# Designing a nanobody against a transcriptional regulator

The target was a transcriptional regulator, or possibly a single domain of one.

Target sequence: MALTRDFTETINARVEKDSQFTIALLDEAIFLFLNGEPETARLILRDIVNATVGFEQLAIETSKPSKSLHRMLSAKGNPTMDNLTAILNVLRKKLNIDINVQTTVISS

The site was a mostly helical surface running from I11 to D47, with the loop residues D18 and E37 included. It mixed hydrophobic side chains, such as F21, L25, F31 and I44, with charged ones, such as D27, E28, R46 and D47.

The binder was a nanobody of 116 residues, numbered here sequentially and not by an antibody scheme.

Starting sequence: EVQLVESGGGLVQAGGSLRLSCAASGSIFSRSIVGWYRQAPGKQRVVVASISTYGSTIYSNSVKGRFTISRDNAKNTVYLQMNSLKPEDTAVYYCWLFDFTLELYWGQGTQVTVSS

Folding the sequences together gives this model.
């Protein structure tokens, strides 16, 4: 067997180099929140923050302590909806994107 | 363990079409974001397209309207249909997979060459 895994790259190294990849990660994090996987979603958001604005700038823009923001996006974090929304809004503005949601009815 | 194998590259005249395929081994494909990047000689890799676990697609502006990404979870395969190809689309195309354990994988790439 020549390969069981072709290549592995750390998320931070890739996110720093490519905004389209970062946008795909944000899209997935939002989907995970909506489908009951909030721990994974928070960890993806933490990685996005580290690779884009950083926690120091995020603290400035949200008027919240950096340590509190780190805790909010940890595996054990439990941000309020207001805090989560503020973090997402900073990222949306940094990436210069709109987020659009489409809901469909499941047909029989 | 994940193994990604790209196919479908080649030489094509401008205005032509190619369809790239990428087969993933293992059981994680359906729970992973998958996509394509390309790297032209002397340039950095850039993401071309991605498709989420639930089918939402994202394209770079340079390929919107010309390229279509799709996935077949039953075959563990992601596709890139490339239409209206231009010489600036010449690059090595890599599929990539971001799995639910937060690991990023990519394949060895397939060459696409678009002659004018």
């Amino acid at each position: 067997m020549a390969l069981t895994r072709d290549f592995t790259e750390t998320i931070n190294a890739r996110v720093e180099k490519d905004s389209q990849f970062t946008i795909a990660l944000l899209d997935e994090a939002i989907f995970l929140f909506l489908n009951g996987e909030p721990e994974t979603a928070r960890l993806i958001l933490r990685d996005i923050v580290n690779a884009t604005v950083g926690f120091e700038q995020l603290a400035i823009e949200t008027s919240k302590p950096s340590k509190s923001l780190h805790r909010m996006l940890s595996a054990k974090g439990n941000p309020t909806m207001d805090n989560l929304t503020a973090i997402l809004n900073v990222l949306r503005k940094k990436l210069n994107i709109d987020i659009n949601v489409q809901t469909t009815v499941i047909s029989s | 363990e994940v193994q990604l194998v790209e196919s479908g590259g080649g030489l094509v005249q401008a205005g032509g079409s190619l369809r790239l395929s990428c087969a993933a081994s293992g059981s994680i494909f359906s729970r992973s974001i998958v996509g394509w990047y390309r790297q032209a000689p002397g340039k950095q890799r850039v993401v071309v397209a991605s498709i989420s676990t639930y089918g939402s697609t994202i394209y770079s502006n340079s390929v919107k309207g010309r390229f279509t990404i799709s996935r077949d979870n039953a075959k563990n395969t992601v596709y890139l249909q490339m239409n209206s190809l231009k010489p600036e689309d010449t690059a090595v195309y890599y599929c990539w997979l971001f799995d639910f354990t937060l690991e990023l994988y990519w394949g060895q790439g397939t060459q696409v060459t678009v002659s004018s």

All structures and outcomes below were computed from predicted models of the interface, and none was measured. Each trial mutated the template, meaning the best design so far, and was compared with it. The first template was the starting design, which could not be placed on the target with confidence.

## Trial 1: S52H and I58K

Two CDR2 mutations, S52H and I58K, were made together. Without a reliable starting pose, neither old residue had known contacts. The pair was predicted to weaken binding and was dropped. The variant's placement was also uncertain, so the structures offered no explanation.

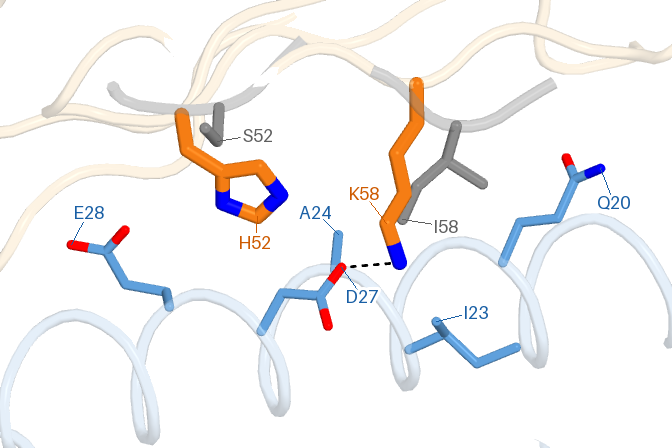
S52H and I58K with target residues Q20, I23, A24, D27 and E28, the old side chains in gray, the new in orange and the target's residues in blue. Only one of the repeated predictions is pictured each time, with dashes for its possible hydrogen bonds; the text goes by what most predictions agree on, which may be fewer bonds.

## Trial 2: S52G

S52G removed the side chain from the same CDR2 serine, whose partners were still unknown. This variant ranked lower and was not kept. Glycine makes a loop more flexible, but with neither design reliably docked, the cause remained open.

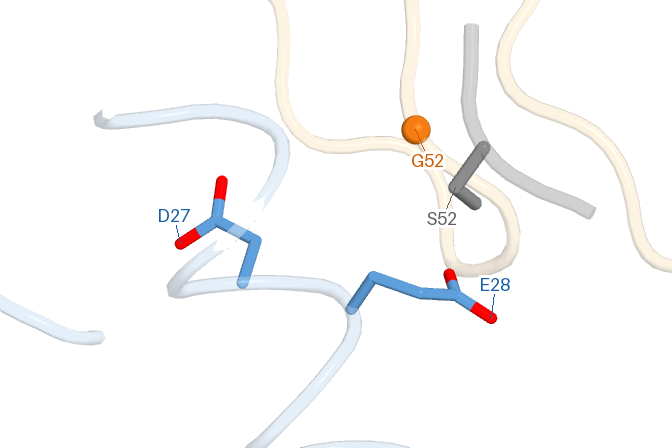
S52G with target residues D27 and E28.

## Trial 3: F100R

In CDR3, F100R exchanged an aromatic ring with no established contacts for a long, positively charged side chain. The mutation was predicted to strengthen binding, and the variant became the template.

A credible complex now emerged, in which R100 formed a salt bridge with the target's E37 and lay against T40. Pairing with an exposed carboxylate, which phenylalanine cannot do, probably helped fix the loop in place.

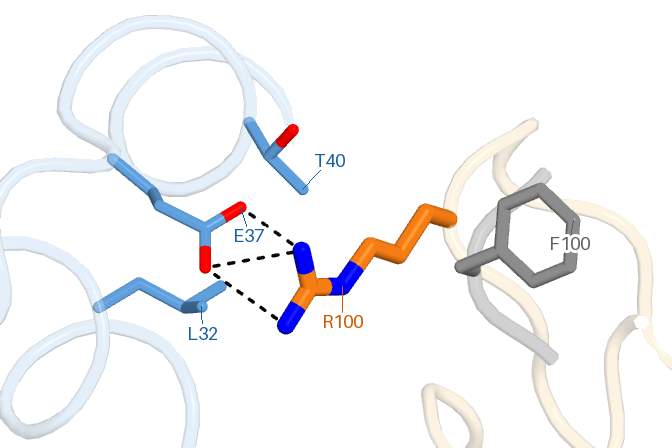
F100R with target residues L32, E37 and T40.

## Trial 4: Y54N and F98R

Y54N in CDR2 was combined with F98R in CDR3. Y54 had hydrogen-bonded to the target's D27 and rested against F31, while F98 had contacted the target's L25. The result was a far poorer predicted binder and was discarded.

No dependable pose remained. Two aromatic contacts had gone at once, and a charge beside L25 was probably unwelcome, but the two effects could not be separated.

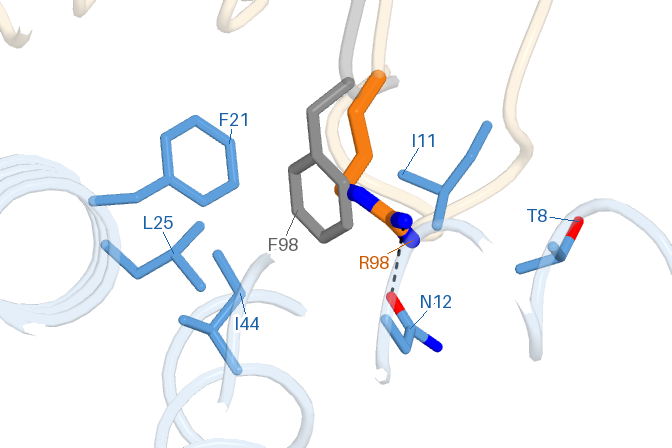
F98R with target residues T8, I11, N12, F21, L25 and I44.

## Trial 5: S52P

S52P put proline in place of a CDR2 serine that only grazed the target's D27 and E28. It was predicted to be severely damaging, and the template stayed as it was.

The nanobody could no longer be placed reliably. Losing such faint contacts hardly explained this. Proline restricts the backbone, and perhaps the loop, with its neighbors as they then stood, could not accommodate it.

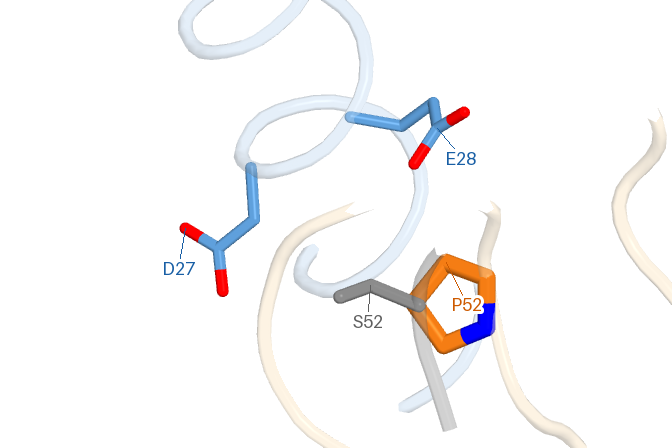
S52P with target residues D27 and E28.

## Trial 6: V34L

V34L enlarged a CDR1 residue that had no consistent contact with the target. The variant ranked higher and was carried forward.

L34 made no consistent contact either. Elsewhere, the binder's R31 gained a salt bridge with E37, while R100 left the target's T40 and the binder's W106 left T4. The benefit was presumably indirect, perhaps through altered packing within the nanobody that shifted its loops.

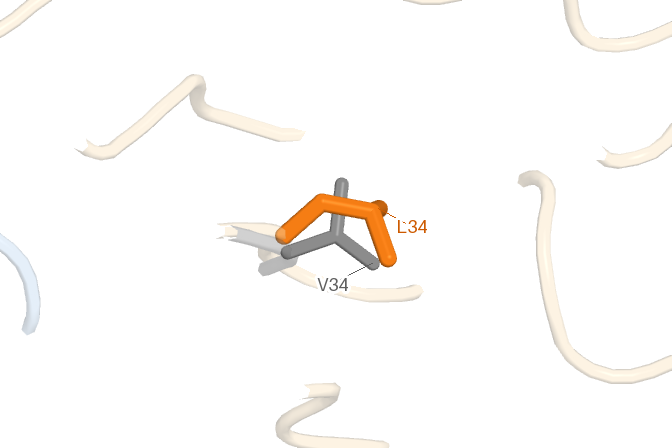
V34L, with no target residue near enough to be drawn.

## Trial 7: Y54G and E103N

Y54G removed the tyrosine that engaged the target's D27 and F31, and E103N neutralized a CDR3 glutamate that brushed the target's T4 and R5. Together they were predicted to weaken binding sharply, and both were dropped.

The model no longer settled on a pose. The tyrosine had more contact to lose, making it the likelier cause, although neither mutation was isolated.

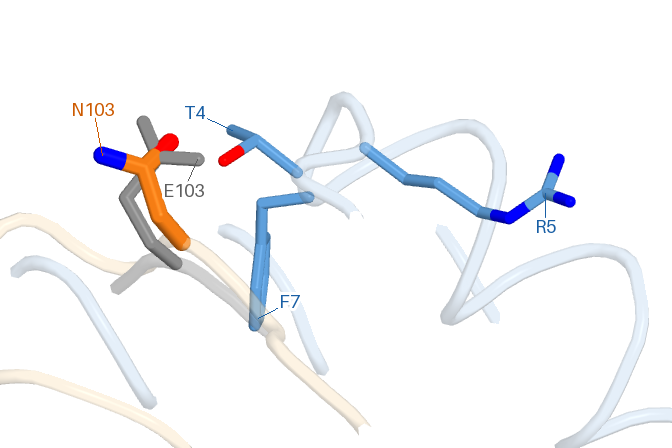
E103N with target residues T4, R5 and F7.

## Trial 8: Y54D

Y54D, made alone, substituted a short acid for the ring that lay against the target's F31 and hydrogen-bonded to D27. The design ranked far lower and was set aside.

Its placement became uncertain. Aspartate could not cover F31 as the ring had, and it would have brought negative charge close to the target's D27 and E28. Either could have contributed.

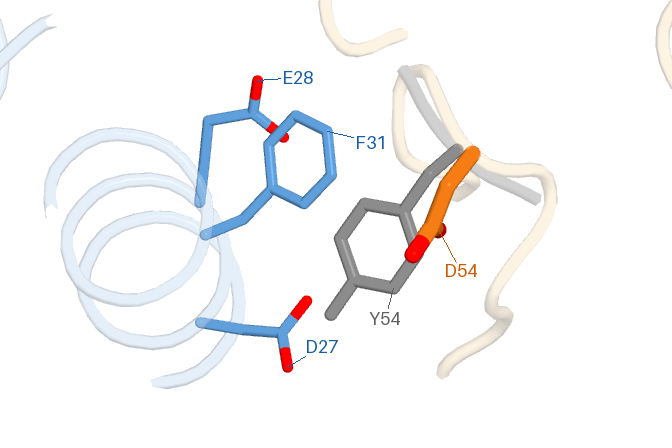
Y54D, laid onto the earlier design's pose, with target residues D27, E28 and F31.

## Trial 9: L104V

L104V shortened a CDR3 leucine that sat against the target's T10 and F21. This gave a poorer predicted binder, so leucine stayed.

V104 touched the target's F7 instead, and the interface shifted. The binder's I58 and S60 picked up Q20 as V47 lost it, R100 returned to T40, and the R31 salt bridge with E37 disappeared. Valine was probably too short to reach F21, and the new contacts apparently did not compensate.

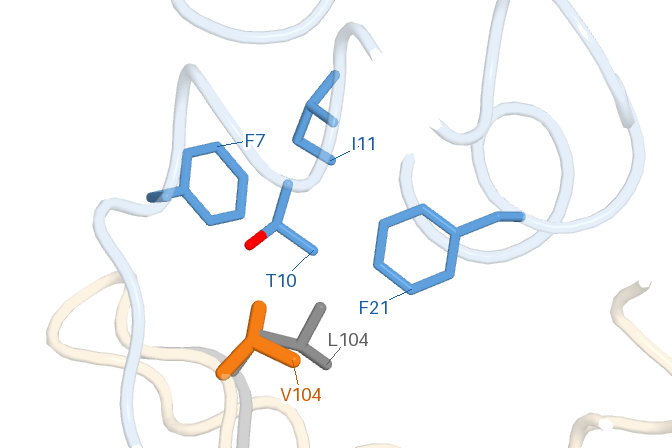
L104V with target residues F7, T10, I11 and F21.

## Trial 10: I33L

In CDR1, I33L changed the branching of a side chain that contacted the target's L25 and E28. The mutation was predicted to be tolerated, with no real gain, and was not adopted. L33 leaned on the target's A24 instead, apparently trading one modest hydrophobic contact for another.

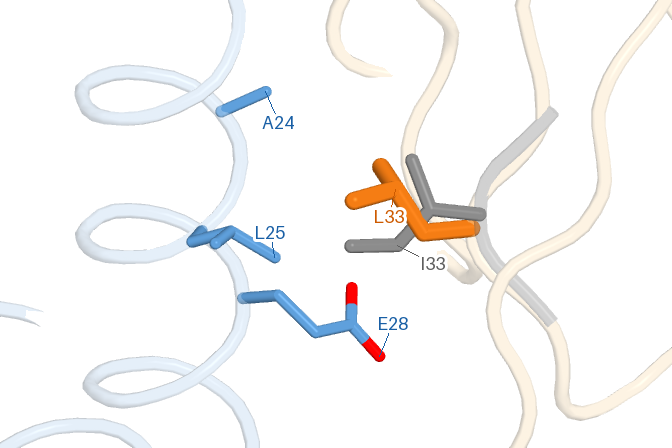
I33L with target residues A24, L25 and E28.

## Trial 11: I33V

I33V trimmed the same isoleucine, which lay against the target's L25 and E28. The variant ranked about level with the template, which was retained.

V33 kept only the contact with E28, and the binder's R31 lost its salt bridge with E37. Position 33 thus seemed to accept several aliphatic shapes, and that salt bridge looked dispensable.

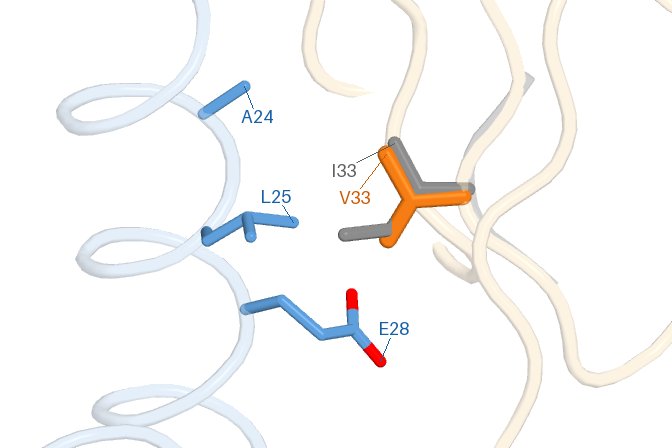
I33V with target residues A24, L25 and E28.

## Trial 12: Y54S

Y54S kept a hydroxyl but removed the ring from the residue contacting the target's D27 and F31. Predicted binding weakened greatly, and the mutation was rejected.

Again there was no trustworthy pose. Serine carries no charge, so repulsion alone could not account for the losses at this position. This template seemed to depend on the reach and bulk of tyrosine.

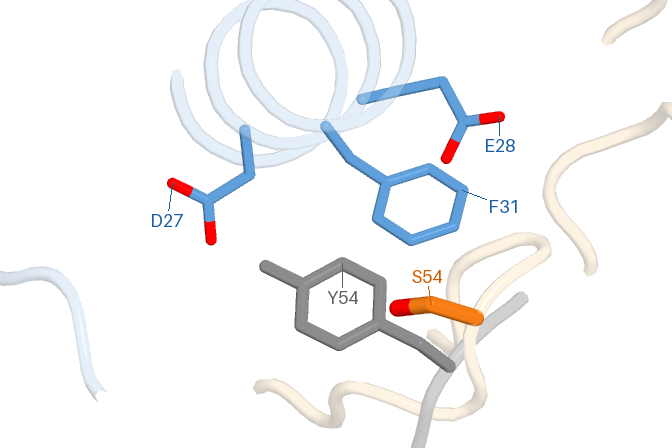
Y54S with target residues D27, E28 and F31.

## Trial 13: L102R

L102R placed a charge in CDR3, where leucine had nestled against the target's L43 and I44. It was predicted to be advantageous and joined the template.

R102 preserved those contacts and added a salt bridge with the target's D47. Arginine's hydrocarbon stem can stand in for leucine while its tip reaches an acid. That gain apparently outweighed both the nearby positive charge of the target's R46 and the loss of a salt bridge between R100 and E28.

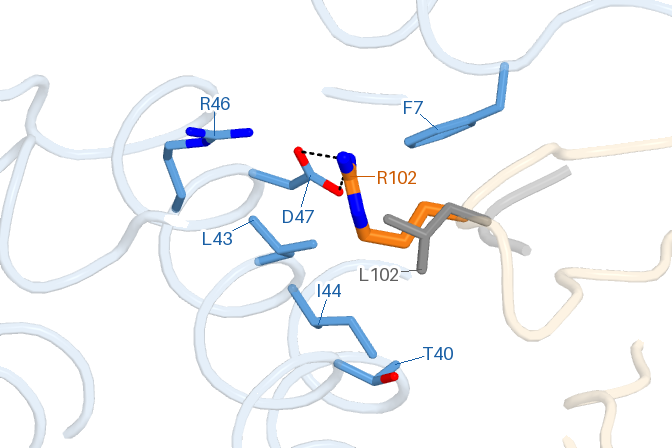
L102R with target residues F7, T40, L43, I44, R46 and D47.

## Trial 14: F98Y and T101S

F98Y and T101S were both conservative mutations in CDR3. F98 had touched the target's F7, L25 and I44, whereas T101 had no lasting partner. The double mutant was a better predicted binder, and both mutations were kept.

Y98 retained L25 and I44 and met F21 in place of F7, while S101 stayed clear of the target. A better seated ring was a plausible reason, but an effect of serine on the loop could not be excluded.

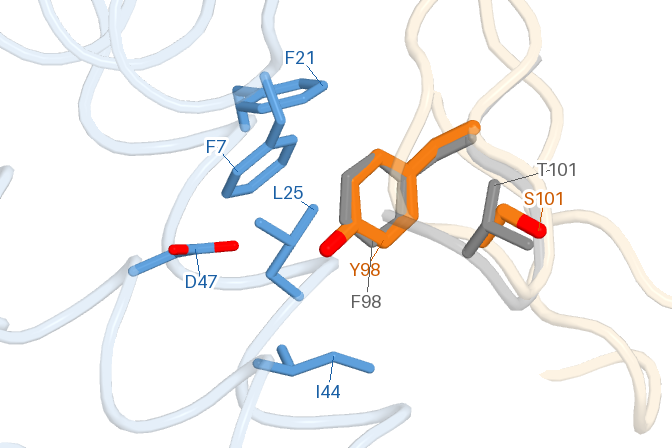
F98Y and T101S with target residues F7, F21, L25, I44 and D47.

## Trial 15: Y54G and Y98F

Y54G was paired with the reversion Y98F. Y54 had been engaging the target's D27 and F31, and Y98 its F21, L25 and I44. The variant ranked lower and was not taken further.

G54 only skimmed F31, F98 moved from F21 back to F7, and R100 gained contact with the target's L32. Either mutation could have caused the decline. The pose survived without Y54 this time, suggesting that the revised CDR3 anchored the nanobody more securely.

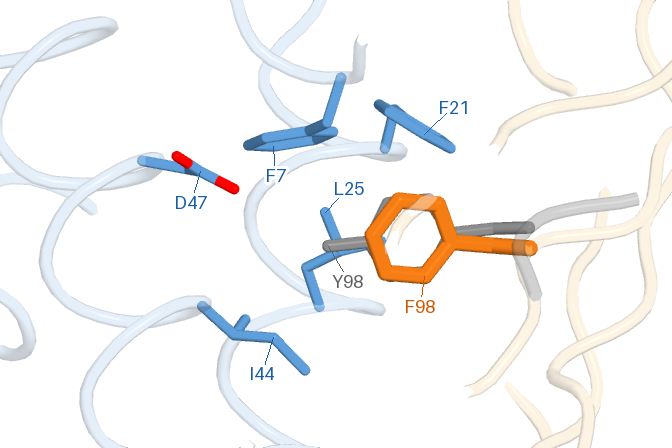
Y98F with target residues F7, F21, L25, I44 and D47.

## Trial 16: S52P and Y54G

S52P and Y54G were combined in CDR2. S52 had been in marginal contact with the target's D27 and E28, and Y54 still hydrogen-bonded to D27 and covered F31. The pair was predicted to strengthen binding, giving a new template.

P52 settled against A24 and D27, while G54 lightly touched E28 and F31. The binder's T53 shifted its packing from E28 to F31, I33 gained A24, and the framework residue R45 reached I11.

Each mutation had previously appeared only in lower-ranked designs. Glycine may have supplied the backbone freedom that proline required, letting T53 take over at F31. However, the template had also changed since trial 5, so cooperation between them remained an inference.

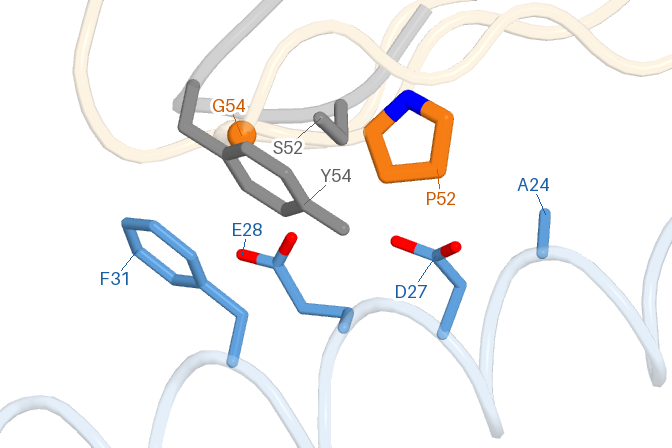
Y54G and S52P with target residues A24, D27, E28 and F31.

## Trial 17: R31H and R100K

R31H in CDR1 accompanied R100K in CDR3. By now R31 only brushed the target's E28, whereas R100 formed salt bridges with E28 and E37 and lay along L32. The combination was predicted to be damaging, and both arginines stayed.

H31 remained marginal, and K100 kept only the bridge to E37. Lysine's compact charged tip probably could not span both acids as arginine's broad one did, although R31H may have contributed.

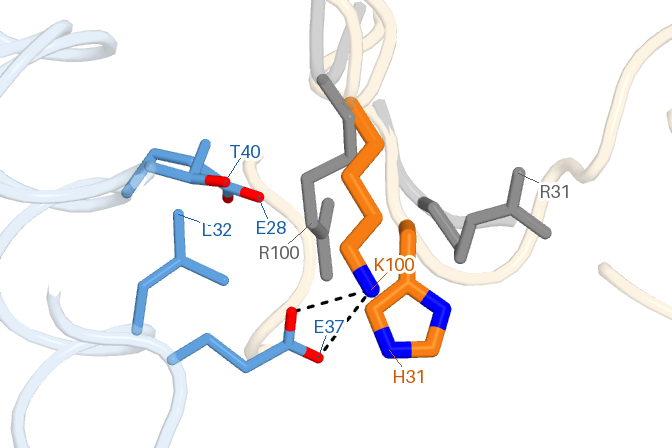
R100K and R31H with target residues E28, L32, E37 and T40.

## Trial 18: P52R

P52R introduced a long, positive side chain where proline fitted against the target's A24 and D27. It was predicted to weaken binding drastically and was discarded.

The complex could not be modelled with confidence. Despite the nearby acids, arginine was probably too large for this close approach, and the loop also lost proline's constraint.

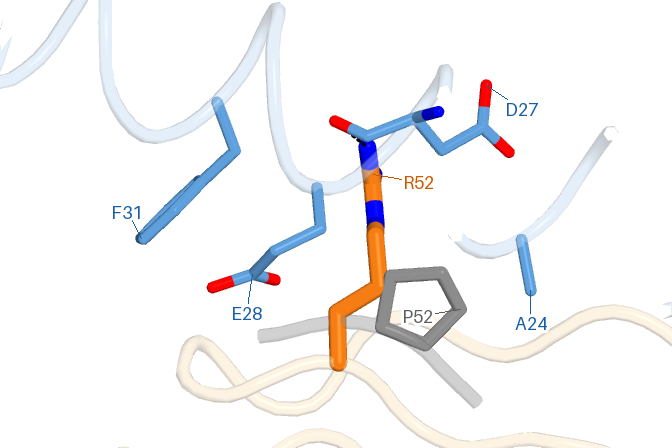
P52R with target residues A24, D27, E28 and F31.

## What the target wants from a binder

The best design came from trial 16 and carried V34L, S52P, Y54G, F98Y, F100R, T101S and L102R. It ranked far higher than the start and had a confidently predicted interface.

Final sequence: EVQLVESGGGLVQAGGSLRLSCAASGSIFSRSILGWYRQAPGKQRVVVASIPTGGSTIYSNSVKGRFTISRDNAKNTVYLQMNSLKPEDTAVYYCWLYDRSRELYWGQGTQVTVSS

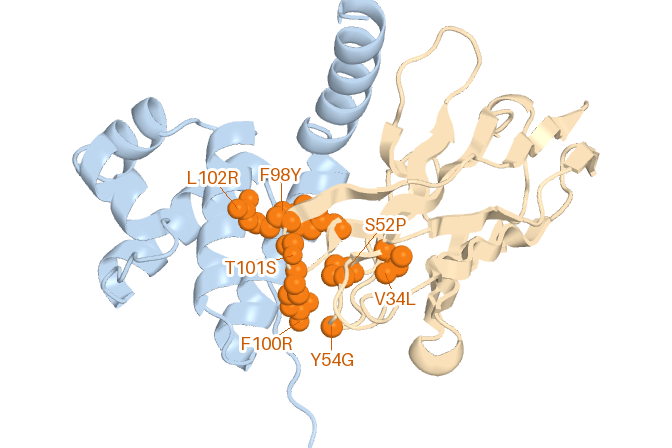
The whole final complex, with the target in pale blue, the binder in pale orange and the side chains that differ from the start as orange spheres.

The predictions favored a CDR3 that covered hydrophobic surface and reached the surrounding acids. An aromatic residue suited position 98, where the final tyrosine contacted the target's F21, L25 and I44 and hydrogen-bonded to D47. Leucine at 104 lay against V15, E16 and F21. Arginine was favored at 100, between E28 and E37, and at 102, across L43 and I44 toward D47.

In CDR2, the models preferred P52 together with G54. In that loop, T53 hydrogen-bonded to the target's E28 and touched F31, S56 hydrogen-bonded to D27, and I58 contacted I23 and A24. In CDR1, position 33 accepted isoleucine, leucine or valine, and leucine was preferred at 34. The binder's Y37, R45, V47, W96 and W106 extended the interface along the target's I11 to F21 stretch, though none was varied.

The predictions argued against a large side chain at 52, a shorter one at 104 and, less certainly, arginine at 98 or lysine at 100. They also disfavored removing Y54 except alongside P52. Positive charge was favored where it could reach an acid while preserving the packing around it.